Q: The target is an archaeal DsrE family protein, and the binder is an antibody Fv.

Target: MTDKKDLLVIISSSDREKILTALMYARNTHKYEWMGKVRVVFFGPAQRVLVDDAEIASEVDSMVTMVEPVACKYISDRDDLSEMTSKIGVRVEYVGTIIADYINRGFVPMVW

Starting design: VH: EVTLKESGPALVKPTQTLTLTCTFSGFSSSIEYMAVGWIRQPPGKALEWLANIDVDNRKYYNPSLKNRLTISKDTSKNQVVLTMTNMDPVDTATYYCARIMAGMLYVWGQGTMVTVSS VL: DIQMTQSPSSLSASVGDRVTITCLASEDIKKLLAWYQQKPGKAPKLLIYASSKLLSGVPSRFSGSGSGTDYTLTISSLQPEDFATYYCQQSKSYPMTFGGGTKVEIK

A model of the two together, with the target as the first chain:
Amino acid sequence: MTDKKDLLVIISSSDREKILTALMYARNTHKYEWMGKVRVVFFGPAQRVLVDDAEIASEVDSMVTMVEPVACKYISDRDDLSEMTSKIGVRVEYVGTIIADYINRGFVPMVW
Amino acid sequence: EVTLKESGPALVKPTQTLTLTCTFSGFSSSIEYMAVGWIRQPPGKALEWLANIDVDNRKYYNPSLKNRLTISKDTSKNQVVLTMTNMDPVDTATYYCARIMAGMLYVWGQGTMVTVSS
Amino acid sequence: DIQMTQSPSSLSASVGDRVTITCLASEDIKKLLAWYQQKPGKAPKLLIYASSKLLSGVPSRFSGSGSGTDYTLTISSLQPEDFATYYCQQSKSYPMTFGGGTKVEIK
């Protein structure tokens, strides 16, 4: 492998341990340069856990400039999560086109 | 914009069960995915956490009061209910409900004073 | 259980004074700490979360700092509306625990 691939971590599970593991992998992949760019998208039940769980919110906040996280606007607005999601530092956008754009630019998707 | 209001009896006799209701208004959807906590404060004393119900309906109780507390959501009424059994005069306090976000008590109700006396 | 030791329990200060309140956690809480203000007869109000992040609408004279077990709330220039009781609260693990409170009184 002569060039590193870019990574898209899609976090959907409401399982706290899976979310923390996905975040750890994203952080370490960025830190140790195991891959190229690392990006994180919250899409699904994980969005409620993001705004509820203090450790997860804090971990994501510490990674904002590393992985440029985004959460789905439809779910965030539906469940009244958008204010706190934004305060954590996560952009709130319609993620369907964002995910597609990452994949079309060669990001390898990994769903958690 | 989201507001919470506690309701319940102002006076309870020793050994009775207290039932408190936290009613939500001014929000766009369902309390099903909201985390809510109950906190009390005896007159002139510090805040004491009682119970939480999280976004996945998992329930957490102050271990010093476990077995006396039950928390639940009634999404049809936009309410969270706390029951506390075997009330005693030392349980006299103002009881608050609060919306929890990221482990913090983001929005508080105004509180309801509960006096436990013969 | 994580115990929160808040000091001082009370203090007297004048308008314009710099006020510092300390919370010590019995173990590392990884900056998962909130500060609340409570005026007499009123519900507490969130001021600061995640140790140092100021809630929208809270005056900039309030600041928080700290890491590990040691946390501080600072009011850089005390105003008449700041006379209140302040509480810290850790959110690292259940049970949620509060400090004992610090009453800030007018001198």

How does this design sit on the target?

A: All the structures and binding outcomes here come from computation, and none from measurement. Residues are numbered sequentially along each chain, not by an antibody scheme.

The site is mostly helical. In CDR-H3, VH Ala102 and Gly103 form backbone-to-backbone hydrogen bonds with target Val51 and Asp52. VH Met101 and Met104 rest on target Met84, VH Arg99 forms a salt bridge with target Asp80, and VH Tyr106 hydrogen-bonds to target Glu83. VH Tyr33, VH Val55 and VL Leu32 add packing, while VL Lys53 pairs with target Asp61.

Q: The first round changes VH glycine 103 to alanine. What happens?

A: It is predicted to weaken binding. Glycine's backbone bonds to that of target Asp52, whereas the alanine variant cannot be placed reliably. The loop may need a conformation or a close approach that a methyl group hinders.

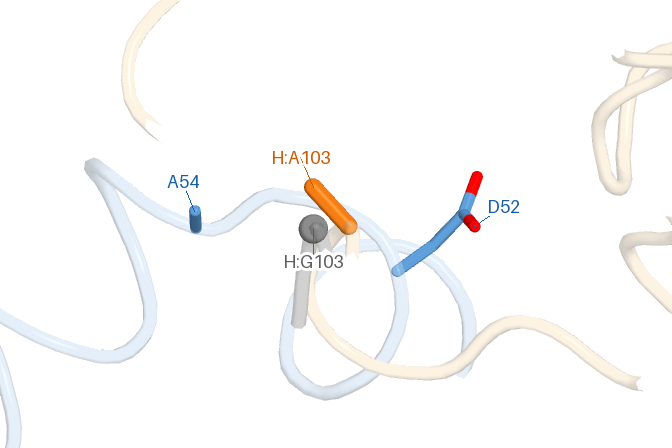
VH glycine 103 to alanine near target Asp52 and Ala54, with the old residue gray, the new one orange and the target's residues blue. Throughout, dashed lines are the polar contacts of just the one model drawn; some don't hold up in repeat predictions, and the text doesn't count them.

Q: What about VH tyrosine 106 to serine, together with VL serine 56 to threonine?

A: The pair is inferior by the score. VH Tyr106 hydrogen-bonds to target Glu83, and VL Ser56 only grazes target Lys87. The variant has no dependable pose. Serine may be too short to replace tyrosine, but neither change is isolated.

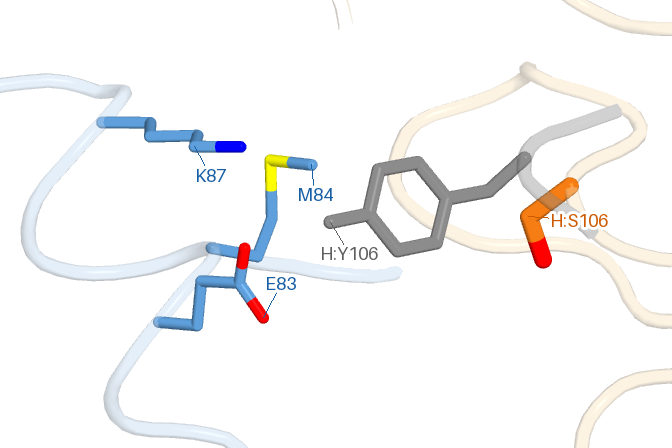
VH tyrosine 106 to serine, with target Glu83, Met84 and Lys87.

Q: And VL leucine 32 to valine?

A: Predicted binding weakens. Leucine lies against target Ala54 and Glu55, and with valine the docking becomes uncertain. Both are hydrophobic, so leucine's longer reach may be what matters.

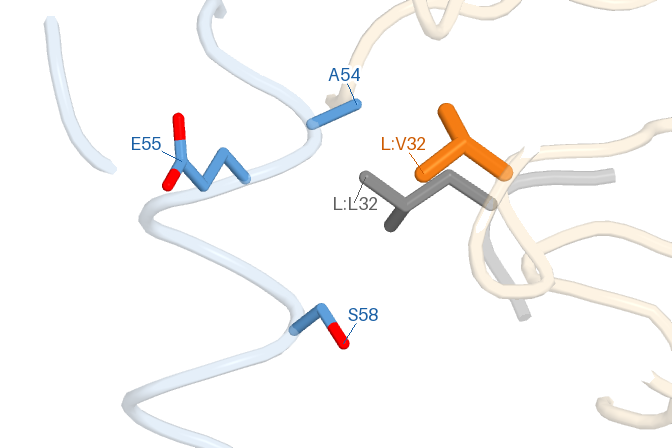
VL leucine 32 to valine, with target Ala54, Glu55 and Ser58.

Q: How do VH serine 28 to glycine and VH tyrosine 33 to aspartate fare together?

A: They are inferior by the score, so the starting design stays. In CDR-H1, Ser28 has no stable contact, while Tyr33 leans on target Arg48 and Asp79. No trustworthy pose emerges afterward. Aspartate removes the ring and could repel target Asp79, though glycine might also loosen the loop.

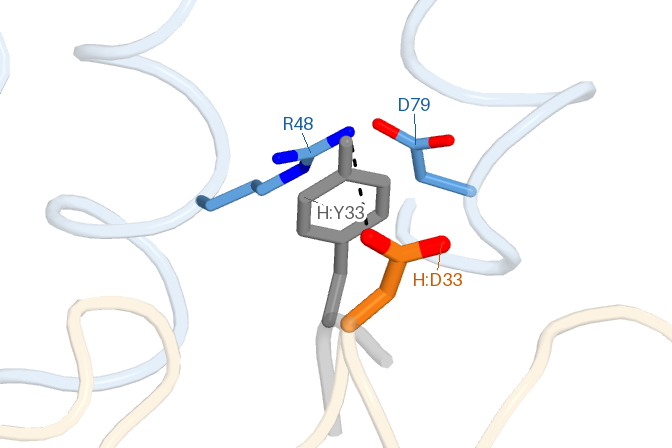
VH tyrosine 33 to aspartate, with target Arg48 and Asp79.

Q: What comes of VH aspartate 56 to glutamine with VH alanine 102 to leucine?

A: This is predicted to strengthen binding, and both changes are carried forward. Leucine keeps the backbone bond to target Val51 and adds packing against target Val51, Ala54, Ala57, Met84 and Ile88. VH Asp56 skims target Ser14, Arg48 and Val49, while glutamine skims only Ser14. Covering the hydrophobic patch is a plausible reason, but removing a negative charge near an acidic site could contribute too.

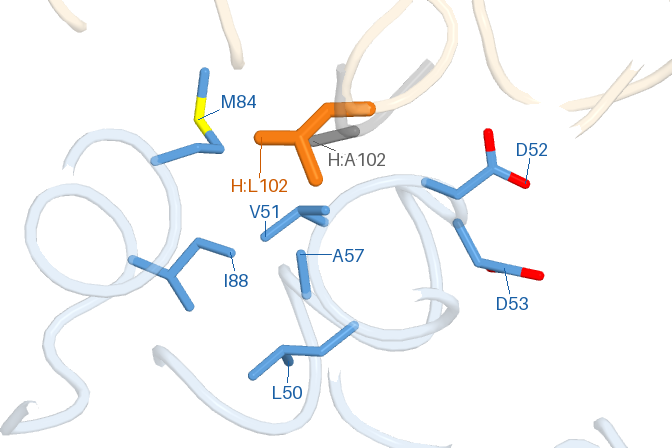
VH alanine 102 to leucine, with target Leu50, Val51, Asp52, Asp53, Ala57, Met84 and Ile88.

Q: From there, what does VH glutamine 56 to tyrosine do?

A: By the score, it is inferior to the best design so far. Where glutamine brushes target Ser14, tyrosine settles against target Arg16 and Val49, and CDR-H1 gains contacts. However, VH Arg99 loses its bonds to target Asp80, and VH Tyr106 its bond to target Glu83. Accommodating the ring seems to shift the binder away from more valuable interactions.

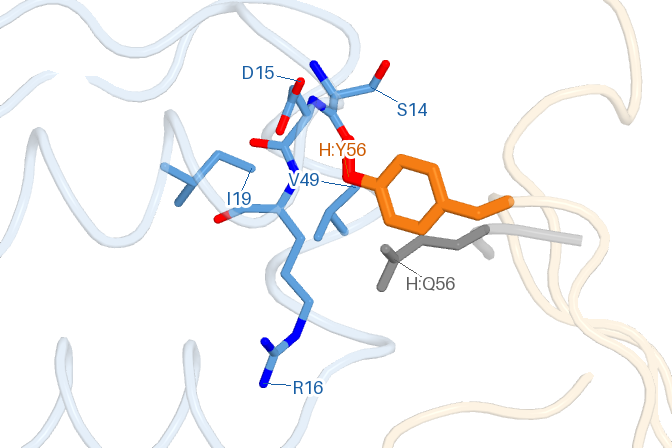
VH glutamine 56 to tyrosine, the old binder overlaid on the new pose, with target Ser14, Arg16 and Val49.

Q: How about VH methionine 101 to isoleucine?

A: It is predicted to weaken binding greatly. Methionine nestles against target Val51 and Met84, and the isoleucine variant finds no convincing placement. A side chain branched near the backbone probably fits poorly where a slender, flexible one lies.

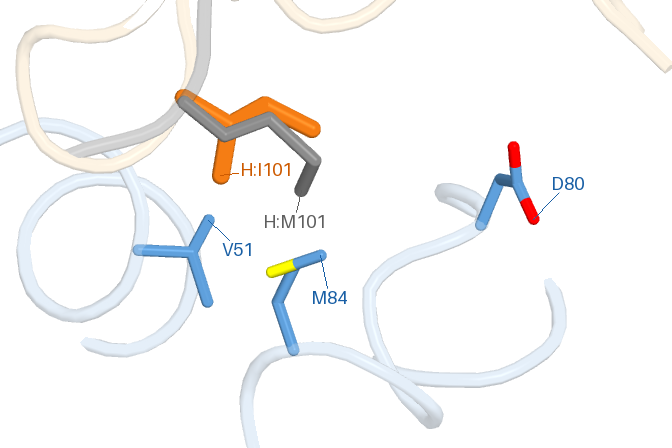
VH methionine 101 to isoleucine, with target Val51, Asp80 and Met84.

Q: The next round pairs VH leucine 102 to tyrosine with VH tyrosine 106 to isoleucine. The result?

A: It is inferior by the score. VH Tyr102 keeps the backbone bond and adds a hydrogen bond to target Met84's backbone, but loses leucine's packing against target Ala54 and Met84. VH Ile106 still meets target Met84 but has no hydroxyl for target Glu83. Either loss could be responsible.

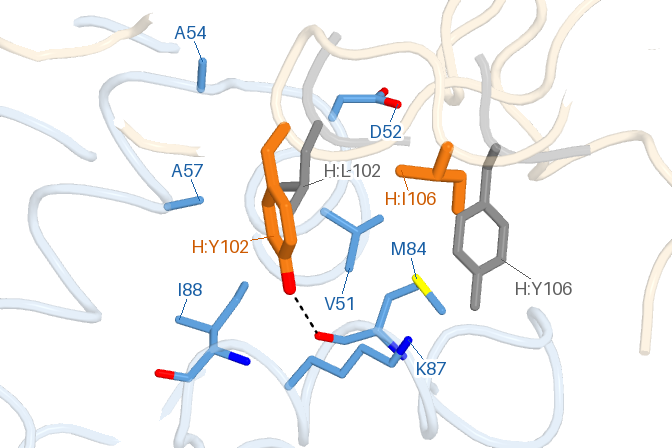
VH leucine 102 to tyrosine and tyrosine 106 to isoleucine, with target Val51, Ala54, Ala57, Met84 and Ile88.

Q: And VH valine 55 to asparagine?

A: Binding is predicted to weaken. This CDR-H2 valine rests on target Asp52. Asparagine keeps that contact, packs against target Arg48 and hydrogen-bonds to its backbone, so the contacts do not explain the loss. Stripping water from the amide may cost more than the bond returns.

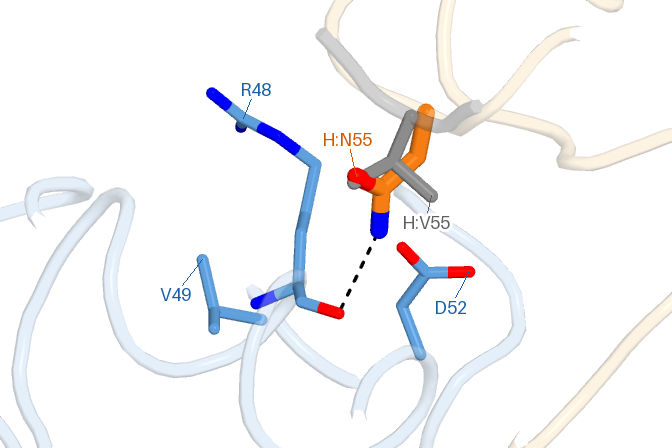
VH valine 55 to asparagine, with target Arg48, Val49 and Asp52.

Q: What follows from VL leucine 55 to glutamine?

A: The variant is superior by the score and becomes the best design so far. Leucine, in CDR-L2, makes no lasting contact, whereas glutamine hydrogen-bonds to target Lys87. An amide oxygen can accept a bond from lysine, which likely explains the gain.

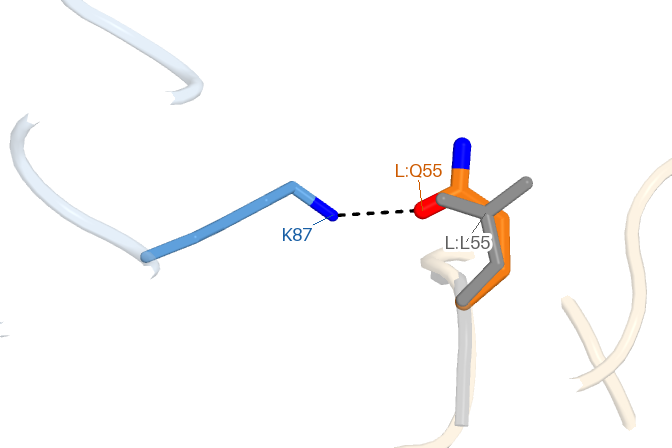
VL leucine 55 to glutamine, with target Lys87.

Q: What about VL tyrosine 94 to arginine?

A: It is predicted to strengthen binding and is kept. Tyrosine, in CDR-L3, has no consistent partner, but arginine forms a salt bridge with target Asp52. VH Gly103 also regains the backbone bond to Asp52 that it has in the starting design. A long, positive side chain seems well suited to this carboxylate.

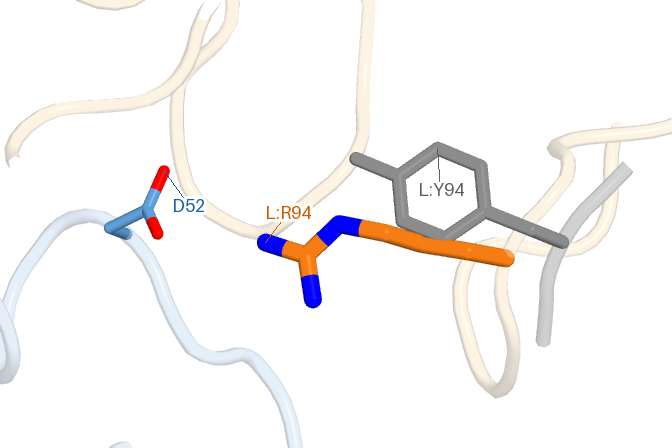
VL tyrosine 94 to arginine, with target Asp52.

Q: How does VL serine 56 to tryptophan compare?

A: It is about level by the score, so serine stays. In the best design so far, serine hydrogen-bonds to target Lys87. Tryptophan only brushes that lysine, while VH Tyr106 gains packing against it, perhaps offsetting the lost bond.

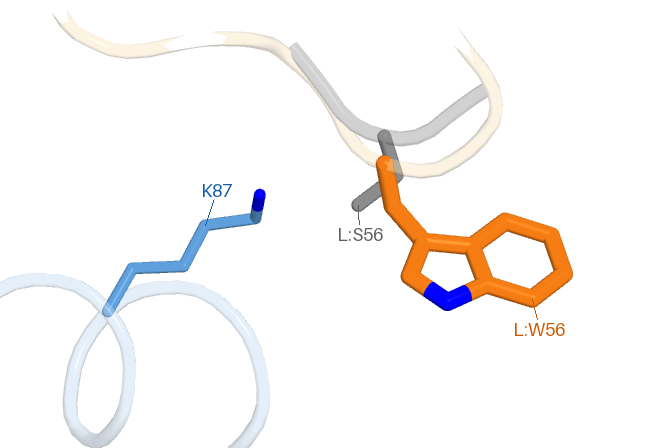
VL serine 56 to tryptophan, with target Lys87.

Q: And VL serine 56 to tyrosine?

A: Predicted binding is essentially unchanged, and the change is not kept. The hydrogen bond to target Lys87 again gives way to a glancing contact, suggesting that this bond contributes little.

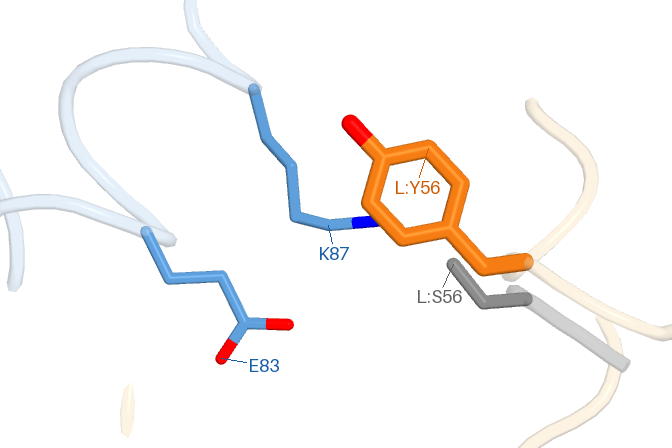
VL serine 56 to tyrosine, with target Glu83 and Lys87.

Q: What happens with VH arginine 99 to leucine plus VL arginine 94 to tyrosine?

A: Together they are far inferior by the score. VH Arg99 bonds to both the carboxylate and the backbone of target Asp80, and VL Arg94 pairs with target Asp52. Without them, the binder has no reliable pose. Losing positive charge against an acidic surface is the likely cause, though this round cannot apportion it.

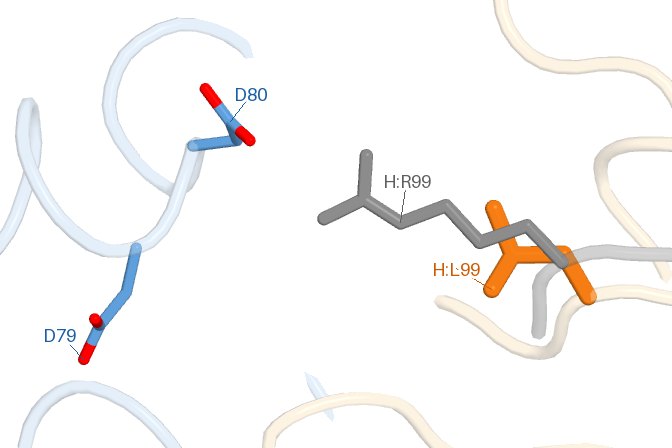
VH arginine 99 to leucine, with target Asp79 and Asp80.

Q: What does VH methionine 34 to histidine do?

A: Predicted binding weakens sharply. Methionine hardly reaches target Asp80, while histidine lies against target Asp79, and VH Leu102 gains a backbone bond to target Asp52. These contacts do not account for the drop. Methionine may support the binder's own loop structure.

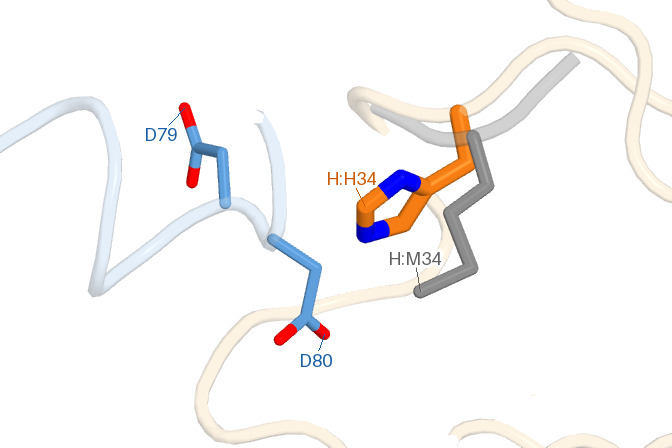
VH methionine 34 to histidine, with target Asp79 and Asp80.

Q: How does VH valine 55 to alanine fare?

A: By the score, it is far inferior. Valine now sits against target Arg48 and Asp52, whereas alanine just grazes Asp52. VH Tyr33 gains packing against target Asp79, but VH Gln56 and Gly103 lose their bonds to the backbones of target Ser14 and Asp52. Taken with asparagine's result, this suggests that the position needs both bulk and nonpolar character.

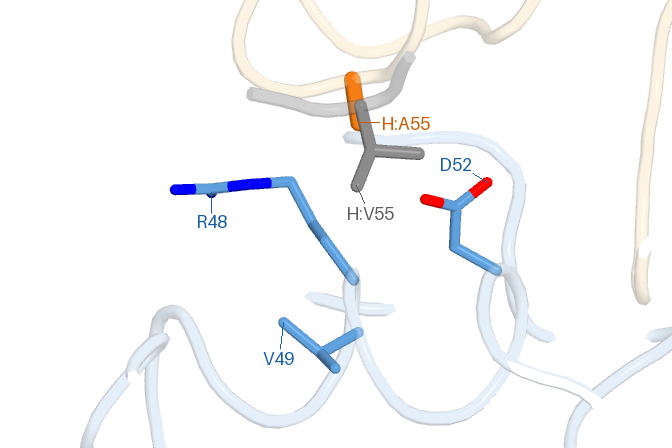
VH valine 55 to alanine, with target Arg48, Val49 and Asp52.

Q: And VH methionine 101 to tyrosine?

A: This is predicted to weaken binding by a wide margin. Tyrosine retains the packing against target Val51 and Met84 and adds a bond to Met84's backbone. Yet VH Leu102 trades target Met84 for Asp52, and VH Gln56 and Gly103 lose their hydrogen bonds. The ring may displace its neighbors, and as with isoleucine, shape appears to be the problem.

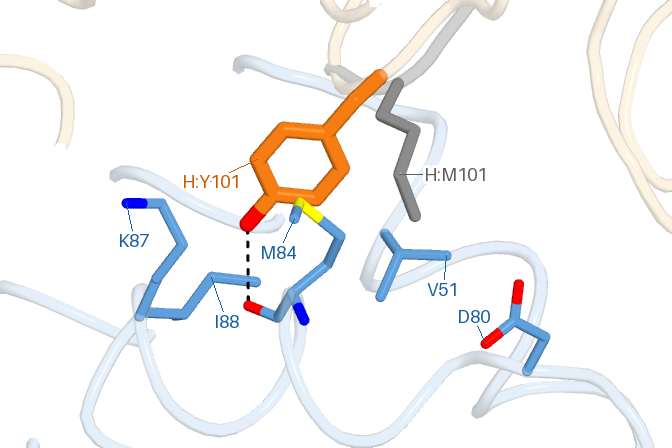
VH methionine 101 to tyrosine, with target Val51, Asp80, Met84, Lys87 and Ile88.

Q: What about VH valine 55 to asparagine combined with VH arginine 99 to histidine?

A: The combination is inferior by the score. Asparagine keeps valine's packing and again bonds to target Arg48's backbone. Histidine loses arginine's hold on target Asp80, which VH Ser28 now engages, and the VH Gln56 and Gly103 bonds disappear. Shorter and mostly neutral, histidine is probably a poor substitute, but asparagine is unfavorable alone, so histidine's share is unclear.

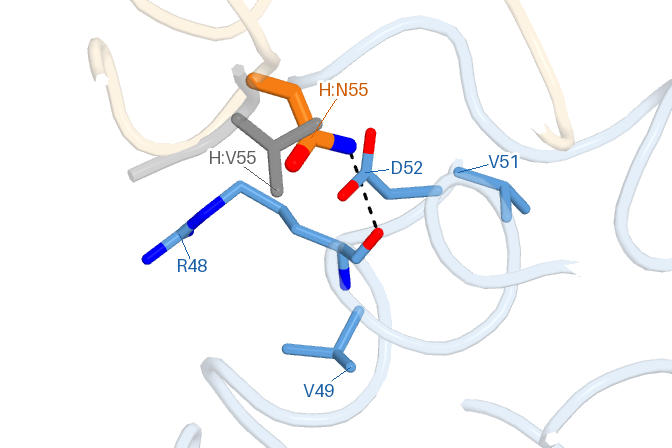
VH valine 55 to asparagine, with target Arg48, Val49, Val51 and Asp52.

Q: Which design is best overall?

A: It is the one carrying VH aspartate 56 to glutamine, VH alanine 102 to leucine, VL leucine 55 to glutamine and VL tyrosine 94 to arginine. It is far superior to the start by the score, and its interface is predicted with confidence.

Final design: VH: EVTLKESGPALVKPTQTLTLTCTFSGFSSSIEYMAVGWIRQPPGKALEWLANIDVQNRKYYNPSLKNRLTISKDTSKNQVVLTMTNMDPVDTATYYCARIMLGMLYVWGQGTMVTVSS VL: DIQMTQSPSSLSASVGDRVTITCLASEDIKKLLAWYQQKPGKAPKLLIYASSKLQSGVPSRFSGSGSGTDYTLTISSLQPEDFATYYCQQSKSRPMTFGGGTKVEIK

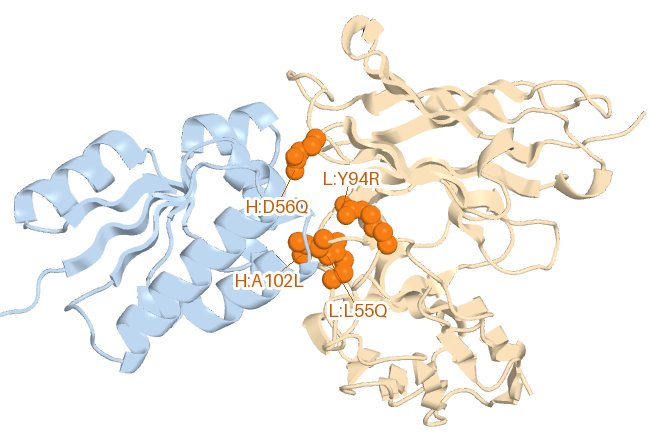
The whole final complex, target pale blue and binder pale orange, with side chains that differ from the start as orange spheres.

Q: So what does this target want from a binder?

A: The predictions favor a closely fitted hydrophobic center around target Val51, Ala54, Ala57, Met84 and Ile88. That means flexible methionine at VH 101, leucine at VH 102 and glycine at VH 103, with the loop's backbone bonded to target Val51 and Asp52. VH Val55 and VL Leu32 supply nonpolar packing alongside, and VH Met34 is worth keeping despite its slight contact.

Around that center, they favor positive partners for the target's acidic residues: VL Arg94 for Asp52 and probably VH Arg99 for Asp80. Tyrosines at VH 33 and 106 also look useful, although they change only in pairs. Glutamine is preferred to leucine at VL 55, though in the final model it is VL Ser56 that bonds to target Lys87, and that position tolerates large rings.

The predictions argue against shrinking the packing residues, enlarging VH Gly103, putting isoleucine or tyrosine at VH 101, or removing both arginines. They also discourage adding a ring or a hydrogen bond at the expense of the existing fit.